A glycine, offering a bare patch of backbone between an aspartate and a pair of isoleucines, marks this site on excinuclease ABC subunit C from Candidatus Giovannonibacteria. The binder is a 125-residue nanobody. All structures and outcomes here are computed, and none has been checked by experiment.

Target sequence: MYFVYVLQSQKDGIIHIGSTGNVEKRLLAHNAGKVSYTKHKKPWQLIYREEVRDKHRAFSLERFYKTPQGQSILKKKIESKSQA

Starting nanobody: QVQLVESGGGSVQAGGSLRLSCVASGDTDSIDVLGWFRQAPGKEREGVAALFKVFRNTYYADSVKGRFTVSLDNAKNTVYLQMNSLKPEDTALYYCAAKLSLLGHPFSPGDYDYWGQGTQVTVSA

The two are predicted to dock like this:
């Protein structure tokens, strides 16, 4: 079981999209400054997560969400969950 | 195509307040981030505030935190910048901007796709 997740920096609002097998552990690593490309923008807030069947599909979806077409779909998914 | 029109600028004494408005029209559903920027004479354009539409949250430059508030009236496609406790240092041409992507830096002018014409704010001592 894998996940695609979206973080937002509480410092300046910049968005990070990633994939992981364990969202809670990965978020703790980001906020502990253990991830070099995100450590200067900590703390991070988890904005969105989505379960994906396996690691390869999660990585493919992460890359898709970084495209304009993927962001359009991601936005709709986030809006859908916010209304629930 | 997105069009942005700012209003509400003017002159005020230090300690005063102003509310800027920015009316968005056109393909407003494509806007992911609405930003306020400012440029004083001889300085570079700098980010002031940003509102993420889908997350419904806001971010501010350190120089304006606690004094400025951005809000959105979705029904009117209008973003506001409430500026309180104004200082002479806040004197600038204020721009509304729209970013059609969630990625990129919310306070980087180069990451914004559409811009308003600007509205002047002048704060006298």
């Amino acid at each position: 079981m894998y996940f695609v997740y979206v973080l937002q920096s509480q410092k300046d609002g910049i968005i990070h999209i990633g994939s992981t097998g364990n969202v809670e552990k990965r978020l703790l690593a980001h906020n502990a400054g253990k991830v070099s490309y995100t450590k200067h923008k900590k703390p991070w807030q988890l904005i969105y997560r989505e379960e994906v069947r396996d690691k390869h599909r999660a990585f493919s979806l992460e890359r898709f969400y970084k495209t304009p077409q993927g962001q359009s779909i991601l936005k709709k998914k986030i809006e859908s969950k916010s209304q629930a | 195509q997105v069009q942005l029109v700012e209003s509400g600028g003017g002159s005020v004494q230090a300690g005063g307040s102003l509310r800027l408005s920015c009316v968005a029209s056109g393909d407003t559903d494509s806007i992911d981030v609405l930003g306020w920027f400012r440029q004083a004479p001889g300085k570079e354009r700098e980010g002031v505030a940003a509102l993420f539409k889908v997350f419904r949250n806001t971010y501010y430059a350190d120089s304006v935190k606690g004094r400025f508030t951005v809000s959105l009236d979705n029904a009117k496609n209008t973003v506001y910048l409430q500026m309180n406790s104004l200082k002479p240092e806040d004197t600038a041409l204020y721009y509304c901007a729209a970013k059609l992507s969630l990625l990129g830096h919310p306070f980087s002018p180069g990451d914004y796709d559409y811009w308003g014409q600007g509205t002047q704010v002048t704060v006298s001592a």

Numbering runs sequentially along each chain and follows no antibody scheme. The glycine is target G13, and the binder's F52, Y59 and P106 lie against it. CDR2 also reaches the strand residues Q8, I15 and I47 and the helix carrying K75, I78 and E79. CDR1 meets target K75 through a salt bridge from D32, while CDR3 extends from target D12 to Q71. Each step changes the binder and compares it with the reference, the best design up to that point.

Step 1 is V54N in CDR2, where the valine rests against target K75, I78 and E79. The variant shows sharply reduced predicted binding and is set aside. It has no reliable pose from which to read new contacts. Asparagine probably fits poorly because its polar amide replaces a hydrocarbon surface facing I78 and the aliphatic stems of the two charged residues.

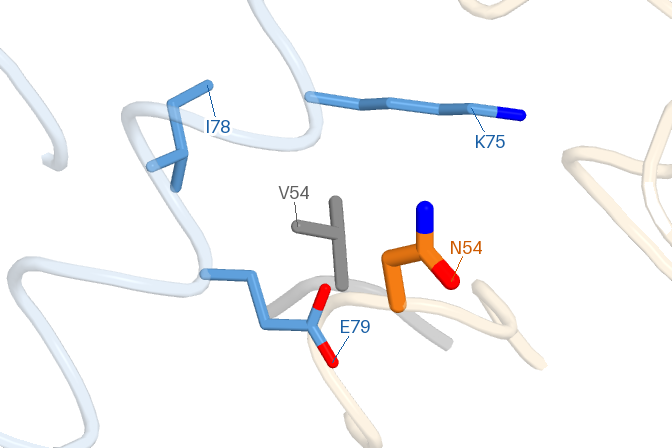
V54N beside target K75, I78 and E79, with the old side chain in gray, the new one in orange and target residues in blue. Here and below, any dashes link polar atoms that lie close in one sampled model; the description keeps to bonds found in a majority of the models.

Step 2 makes S101G in CDR3, removing a serine that hydrogen-bonds to target Q71. When this is introduced into the reference, predicted binding is left essentially unchanged, and the serine stays. Glycine only grazes Q71, which suggests that the serine's bond contributes little.

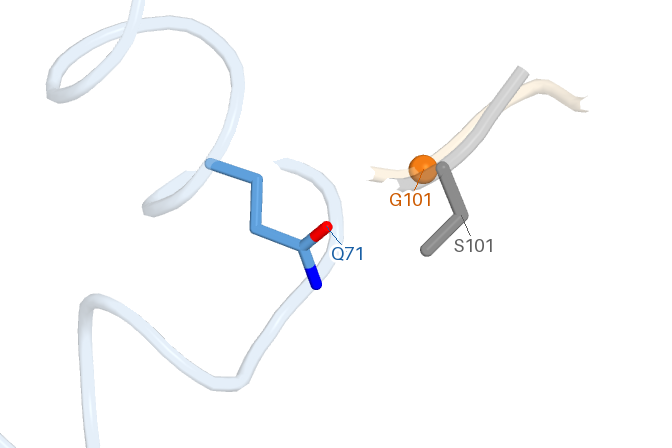
S101G next to target Q71.

Step 3, V54P, replaces the valine lying on target K75, I78 and E79 with proline. The likely effect is that binding gets weaker, so valine is kept. The complex cannot be placed with confidence. Proline is nonpolar, but its ring restricts the backbone and removes an amide hydrogen, which may distort this part of CDR2.

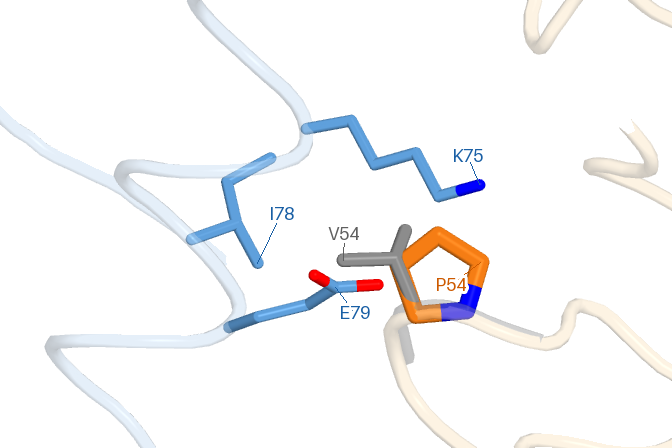
V54P with target K75, I78 and E79.

Step 4 is I31Q in CDR1, at an isoleucine that only brushes target K75. The resulting complex is likely no different in strength from that of the reference, and the substitution is not adopted. Glutamine makes no lasting contact with the target, consistent with a peripheral position.

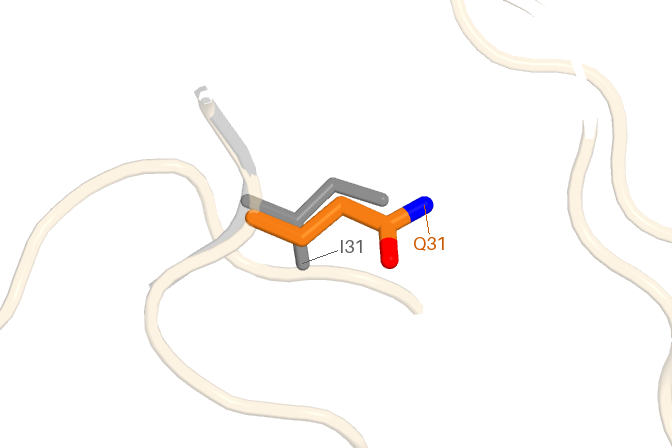
I31Q, with no target residue near enough to be drawn.

Step 5 introduces N57K in CDR2, where asparagine hydrogen-bonds to target Q8. Of the two designs, the better predicted binder is the reference. Lysine loses the bond and just skims target Q8 and Q45. Its long, flexible side chain probably carries the polar end past the spot that a short one reaches.

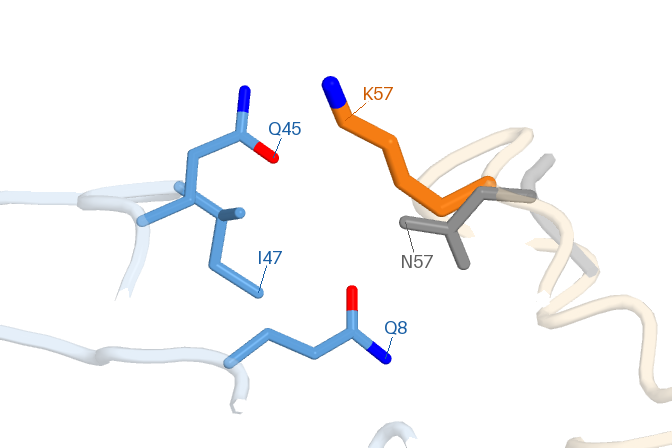
N57K near target Q8, Q45 and I47.

Step 6 is P106K, at the CDR3 proline that sits on target G13 and I14. The variant shows greatly reduced binding in the prediction and is dropped. No dependable pose emerges. A compact ring can lie close to a glycine while bracing its own loop, and a flexible, charged lysine is unlikely to do either job as well.

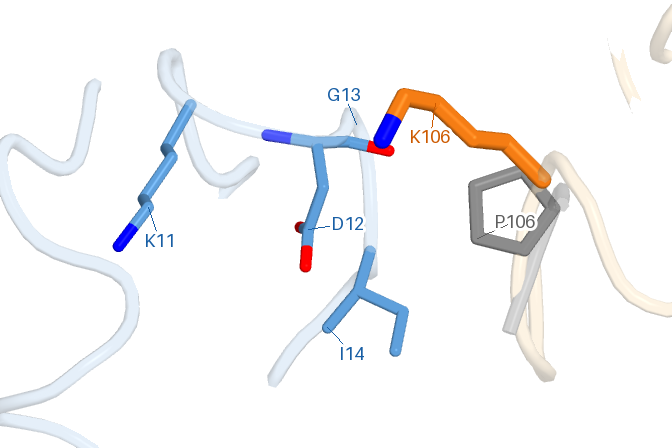
P106K beside target K11, D12, G13 and I14.

Step 7, V54I, adds a carbon to the valine contacting target K75, I78 and E79. With isoleucine in place, predicted binding is about the same, and the reference is retained. The new side chain touches the same residues. Elsewhere, binder D32 gains packing against target K75, and binder S101 loses its bond to Q71. Taken with the asparagine and proline results, this suggests that position 54 suits a branched hydrocarbon on an ordinary backbone.

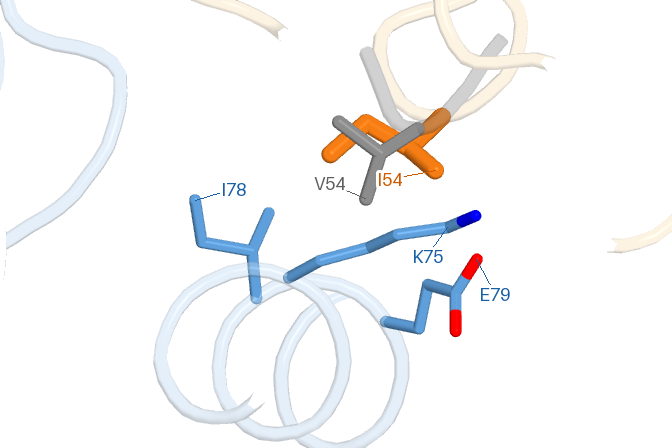
V54I against target K75, I78 and E79.

Step 8 makes F55Q in CDR2, where the phenyl ring contacts target Q8, I15, I47 and I78. The likely effect is much weaker binding, and phenylalanine remains. The model finds no convincing arrangement of the complex. The isoleucines form a greasy patch, and covering it with an amide would probably cost hydrogen bonds to water with little in return.

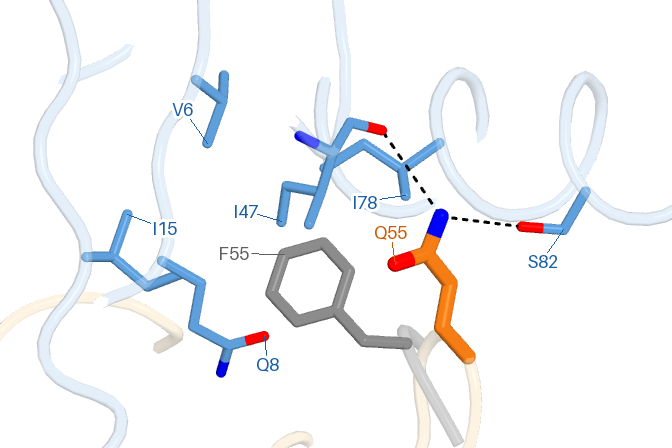
F55Q among target V6, Q8, I15, I47, I78 and S82.

Step 9 is S30Y, at a CDR1 serine in marginal contact with target K75. The complex is likely far looser than with the reference, so the substitution is discarded. Its pose is uncertain, and the serine's faint contact does not explain so large a loss. Tyrosine may crowd the region around K75 or reshape the loop.

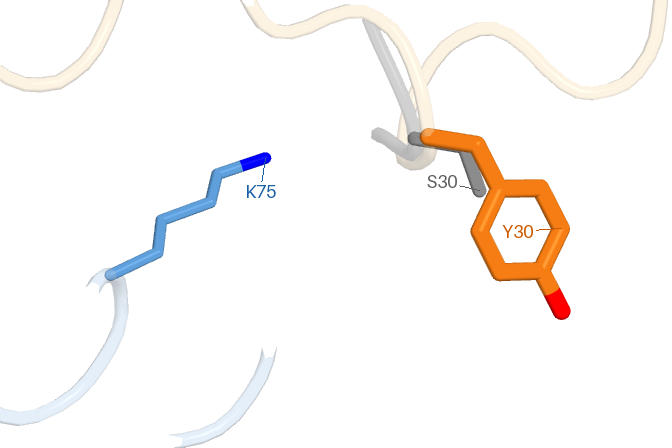
S30Y near target K75.

Step 10, F52S, changes the CDR2 phenylalanine that covers target G13 and I15. Between variant and reference, the reference is predicted to be the better binder by a wide margin. The variant has no trustworthy pose. Because glycine leaves room for a ring to approach the strand, a small polar serine probably leaves that surface uncovered.

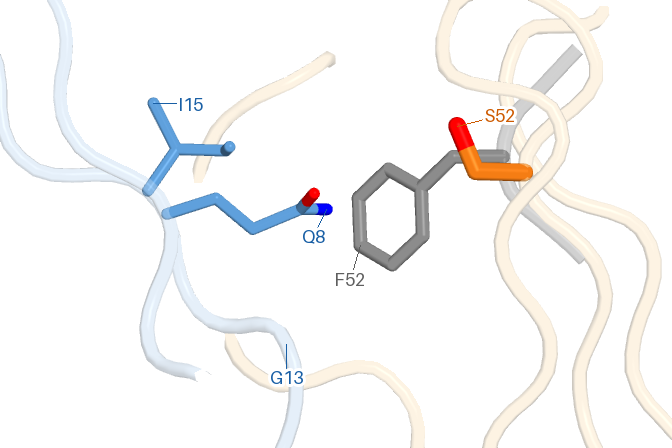
F52S with target Q8, G13 and I15.

Step 11 is H105P in CDR3, where histidine both hydrogen-bonds to and leans on target D12. The variant shows improved predicted binding and becomes the reference. Proline gives up that bond and packs against target I14. Binder P106 now reaches D12 as well, and binder D32 packs on K75. The gain may come from the new nonpolar contact, together with consecutive prolines stiffening the loop in a suitable shape.

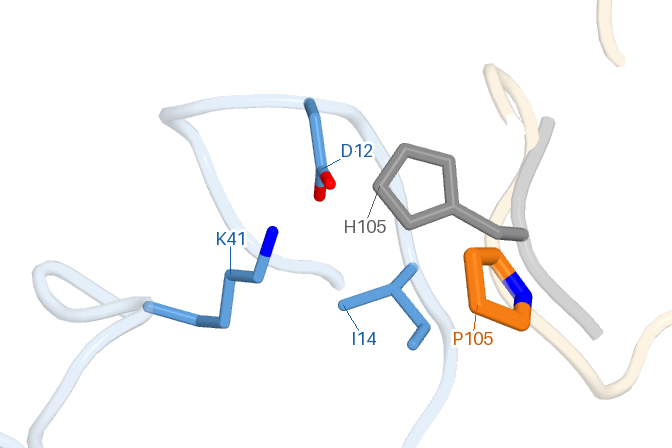
H105P beside target D12, I14 and K41.

Step 12 combines F55W, Y59R and L103V. In the reference, F55 contacts target I15, I47 and I78, while Y59 hydrogen-bonds to Q8 and lies along Q8, Q10, D12 and G13. L103 rests on target I15, I17 and Q71. When these substitutions are introduced, predicted binding is severely weakened, and none is kept. No pose is reliable. Tryptophan could be too bulky, arginine lacks tyrosine's aromatic face, and valine has less reach than leucine, but the loss cannot be assigned to any one of them.

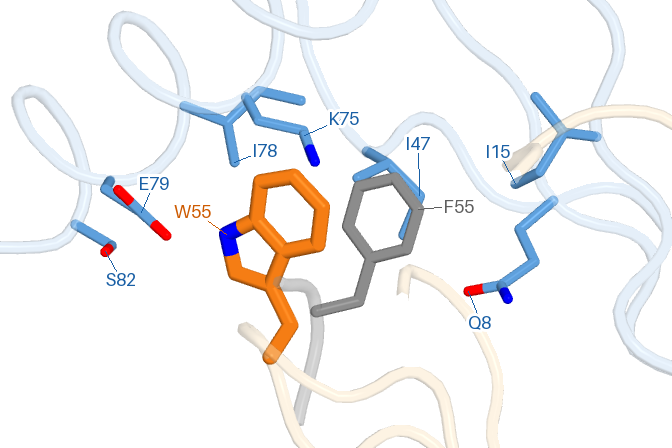
F55W, with the variant laid onto the earlier design's pose, among target Q8, I15, I47, K75, I78, E79 and S82.

Step 13 makes F52V, at the ring over target G13 and I15. The likely effect is that binding gets far weaker, so F52 stays. The binder's placement is left unresolved. Since valine is nonpolar and still fares badly, as serine does, this position seems to need the reach or flat shape of the ring as well as its hydrophobicity.

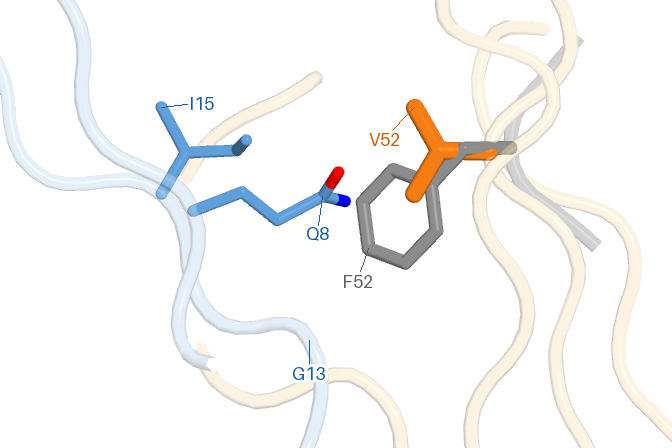
F52V with target Q8, G13 and I15.

Step 14 is F55I, replacing the ring that contacts target I15, I47 and I78. The complex is likely tighter than with the reference, and this variant takes its place. Isoleucine packs on target Q8 and I47. Binder Y59 gains a hydrogen bond to the backbone of target S9, and the backbone of binder D29 bonds to K75, although D32 loses its packing there. Unlike glutamine, isoleucine keeps the position nonpolar, and its smaller size may let CDR2 settle better against the strand.

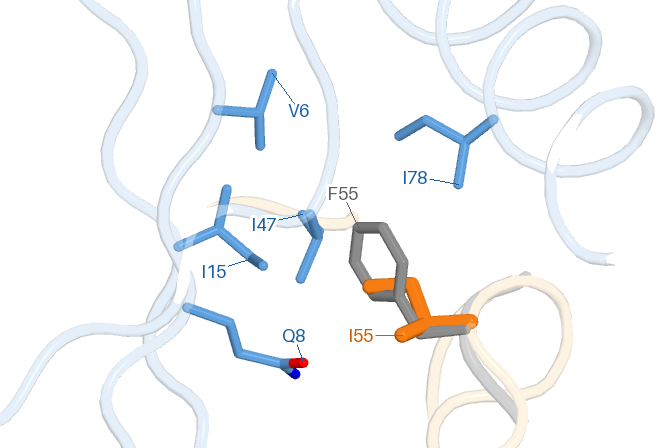
F55I among target V6, Q8, I15, I47 and I78.

Step 15 combines V33I, N57T and S101G. V33, in CDR1, has no consistent target contact, whereas N57 hydrogen-bonds to target Q8 and S101 to Q71. Of the two designs, the better predicted binder is the variant, and all three substitutions are carried forward. I33 stays off the target, G101 scarcely meets Q71, and T57 keeps the bond to Q8 while also packing against it. Binder F107 gains contact with target D12, and V54 loses I78. Threonine, short and polar where lysine is long, is a plausible contributor, and S101G was neutral alone in an earlier design. Even so, the gain can only be credited to the set.

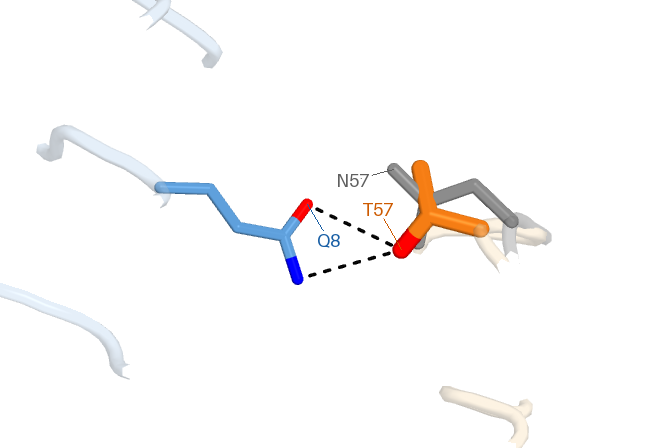
N57T next to target Q8.

Step 16, I55F, puts phenylalanine back where isoleucine now touches target I47. The variant shows reduced predicted binding, so isoleucine is retained. The ring recovers contact with target I15 and I78, and binder V54 regains I78. However, T57 stops packing on Q8, and Y59 loses its bond to the S9 backbone. That bond accompanies isoleucine in both comparisons, suggesting that the seating of neighboring residues matters more than how much surface position 55 covers.

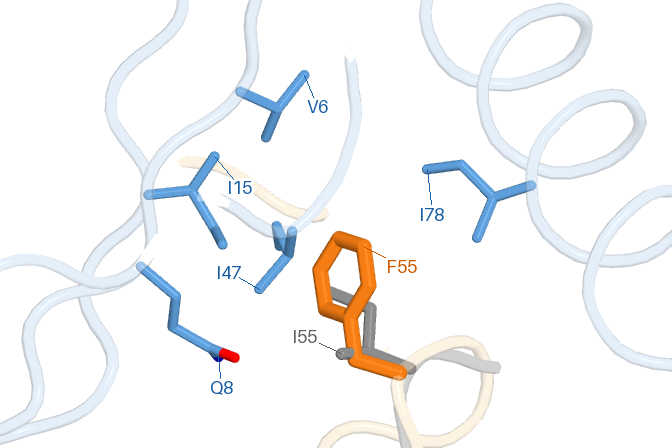
I55F among target V6, Q8, I15, I47 and I78.

The best design overall is the one from step 15, carrying V33I, F55I, N57T, S101G and H105P. It is predicted to bind far better than the starting nanobody, and its interface is modelled with confidence.

Final nanobody: QVQLVESGGGSVQAGGSLRLSCVASGDTDSIDILGWFRQAPGKEREGVAALFKVIRTTYYADSVKGRFTVSLDNAKNTVYLQMNSLKPEDTALYYCAAKLGLLGPPFSPGDYDYWGQGTQVTVSA

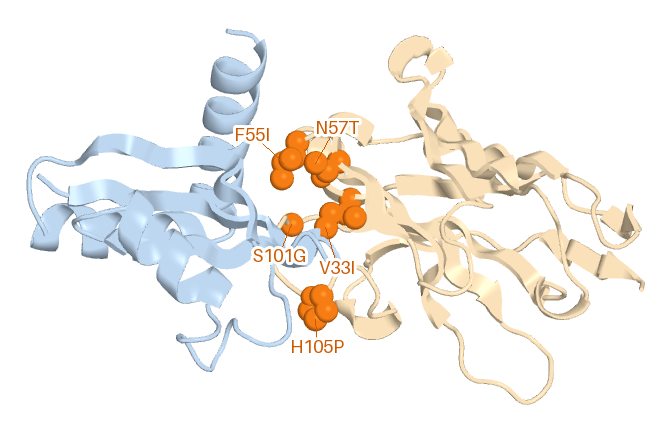
The final complex, with the target in pale blue, the binder in pale orange and side chains that differ from the start as orange spheres.

For this target, the predictions favor close, largely nonpolar cover of G13, I14 and I15, supplied by an aromatic ring at binder position 52 and prolines at 105 and 106. They favor valine or isoleucine at 54 against the target helix, and isoleucine over phenylalanine at 55 against target I47. At 57, a short polar side chain that can bond to target Q8 suits the site. Binder Y59 along target Q8 to G13, L103 on I15 and I17, and the D32 salt bridge to K75 also form part of the modelled interface, though none is tested alone. Positions 31 and 101 tolerate the changes tried.

The predictions argue against shrinking the ring at 52, placing polar amides at 54 or 55, and using proline at 54. They also disfavor lysine at 57 or 106 and a bulky tyrosine at 30.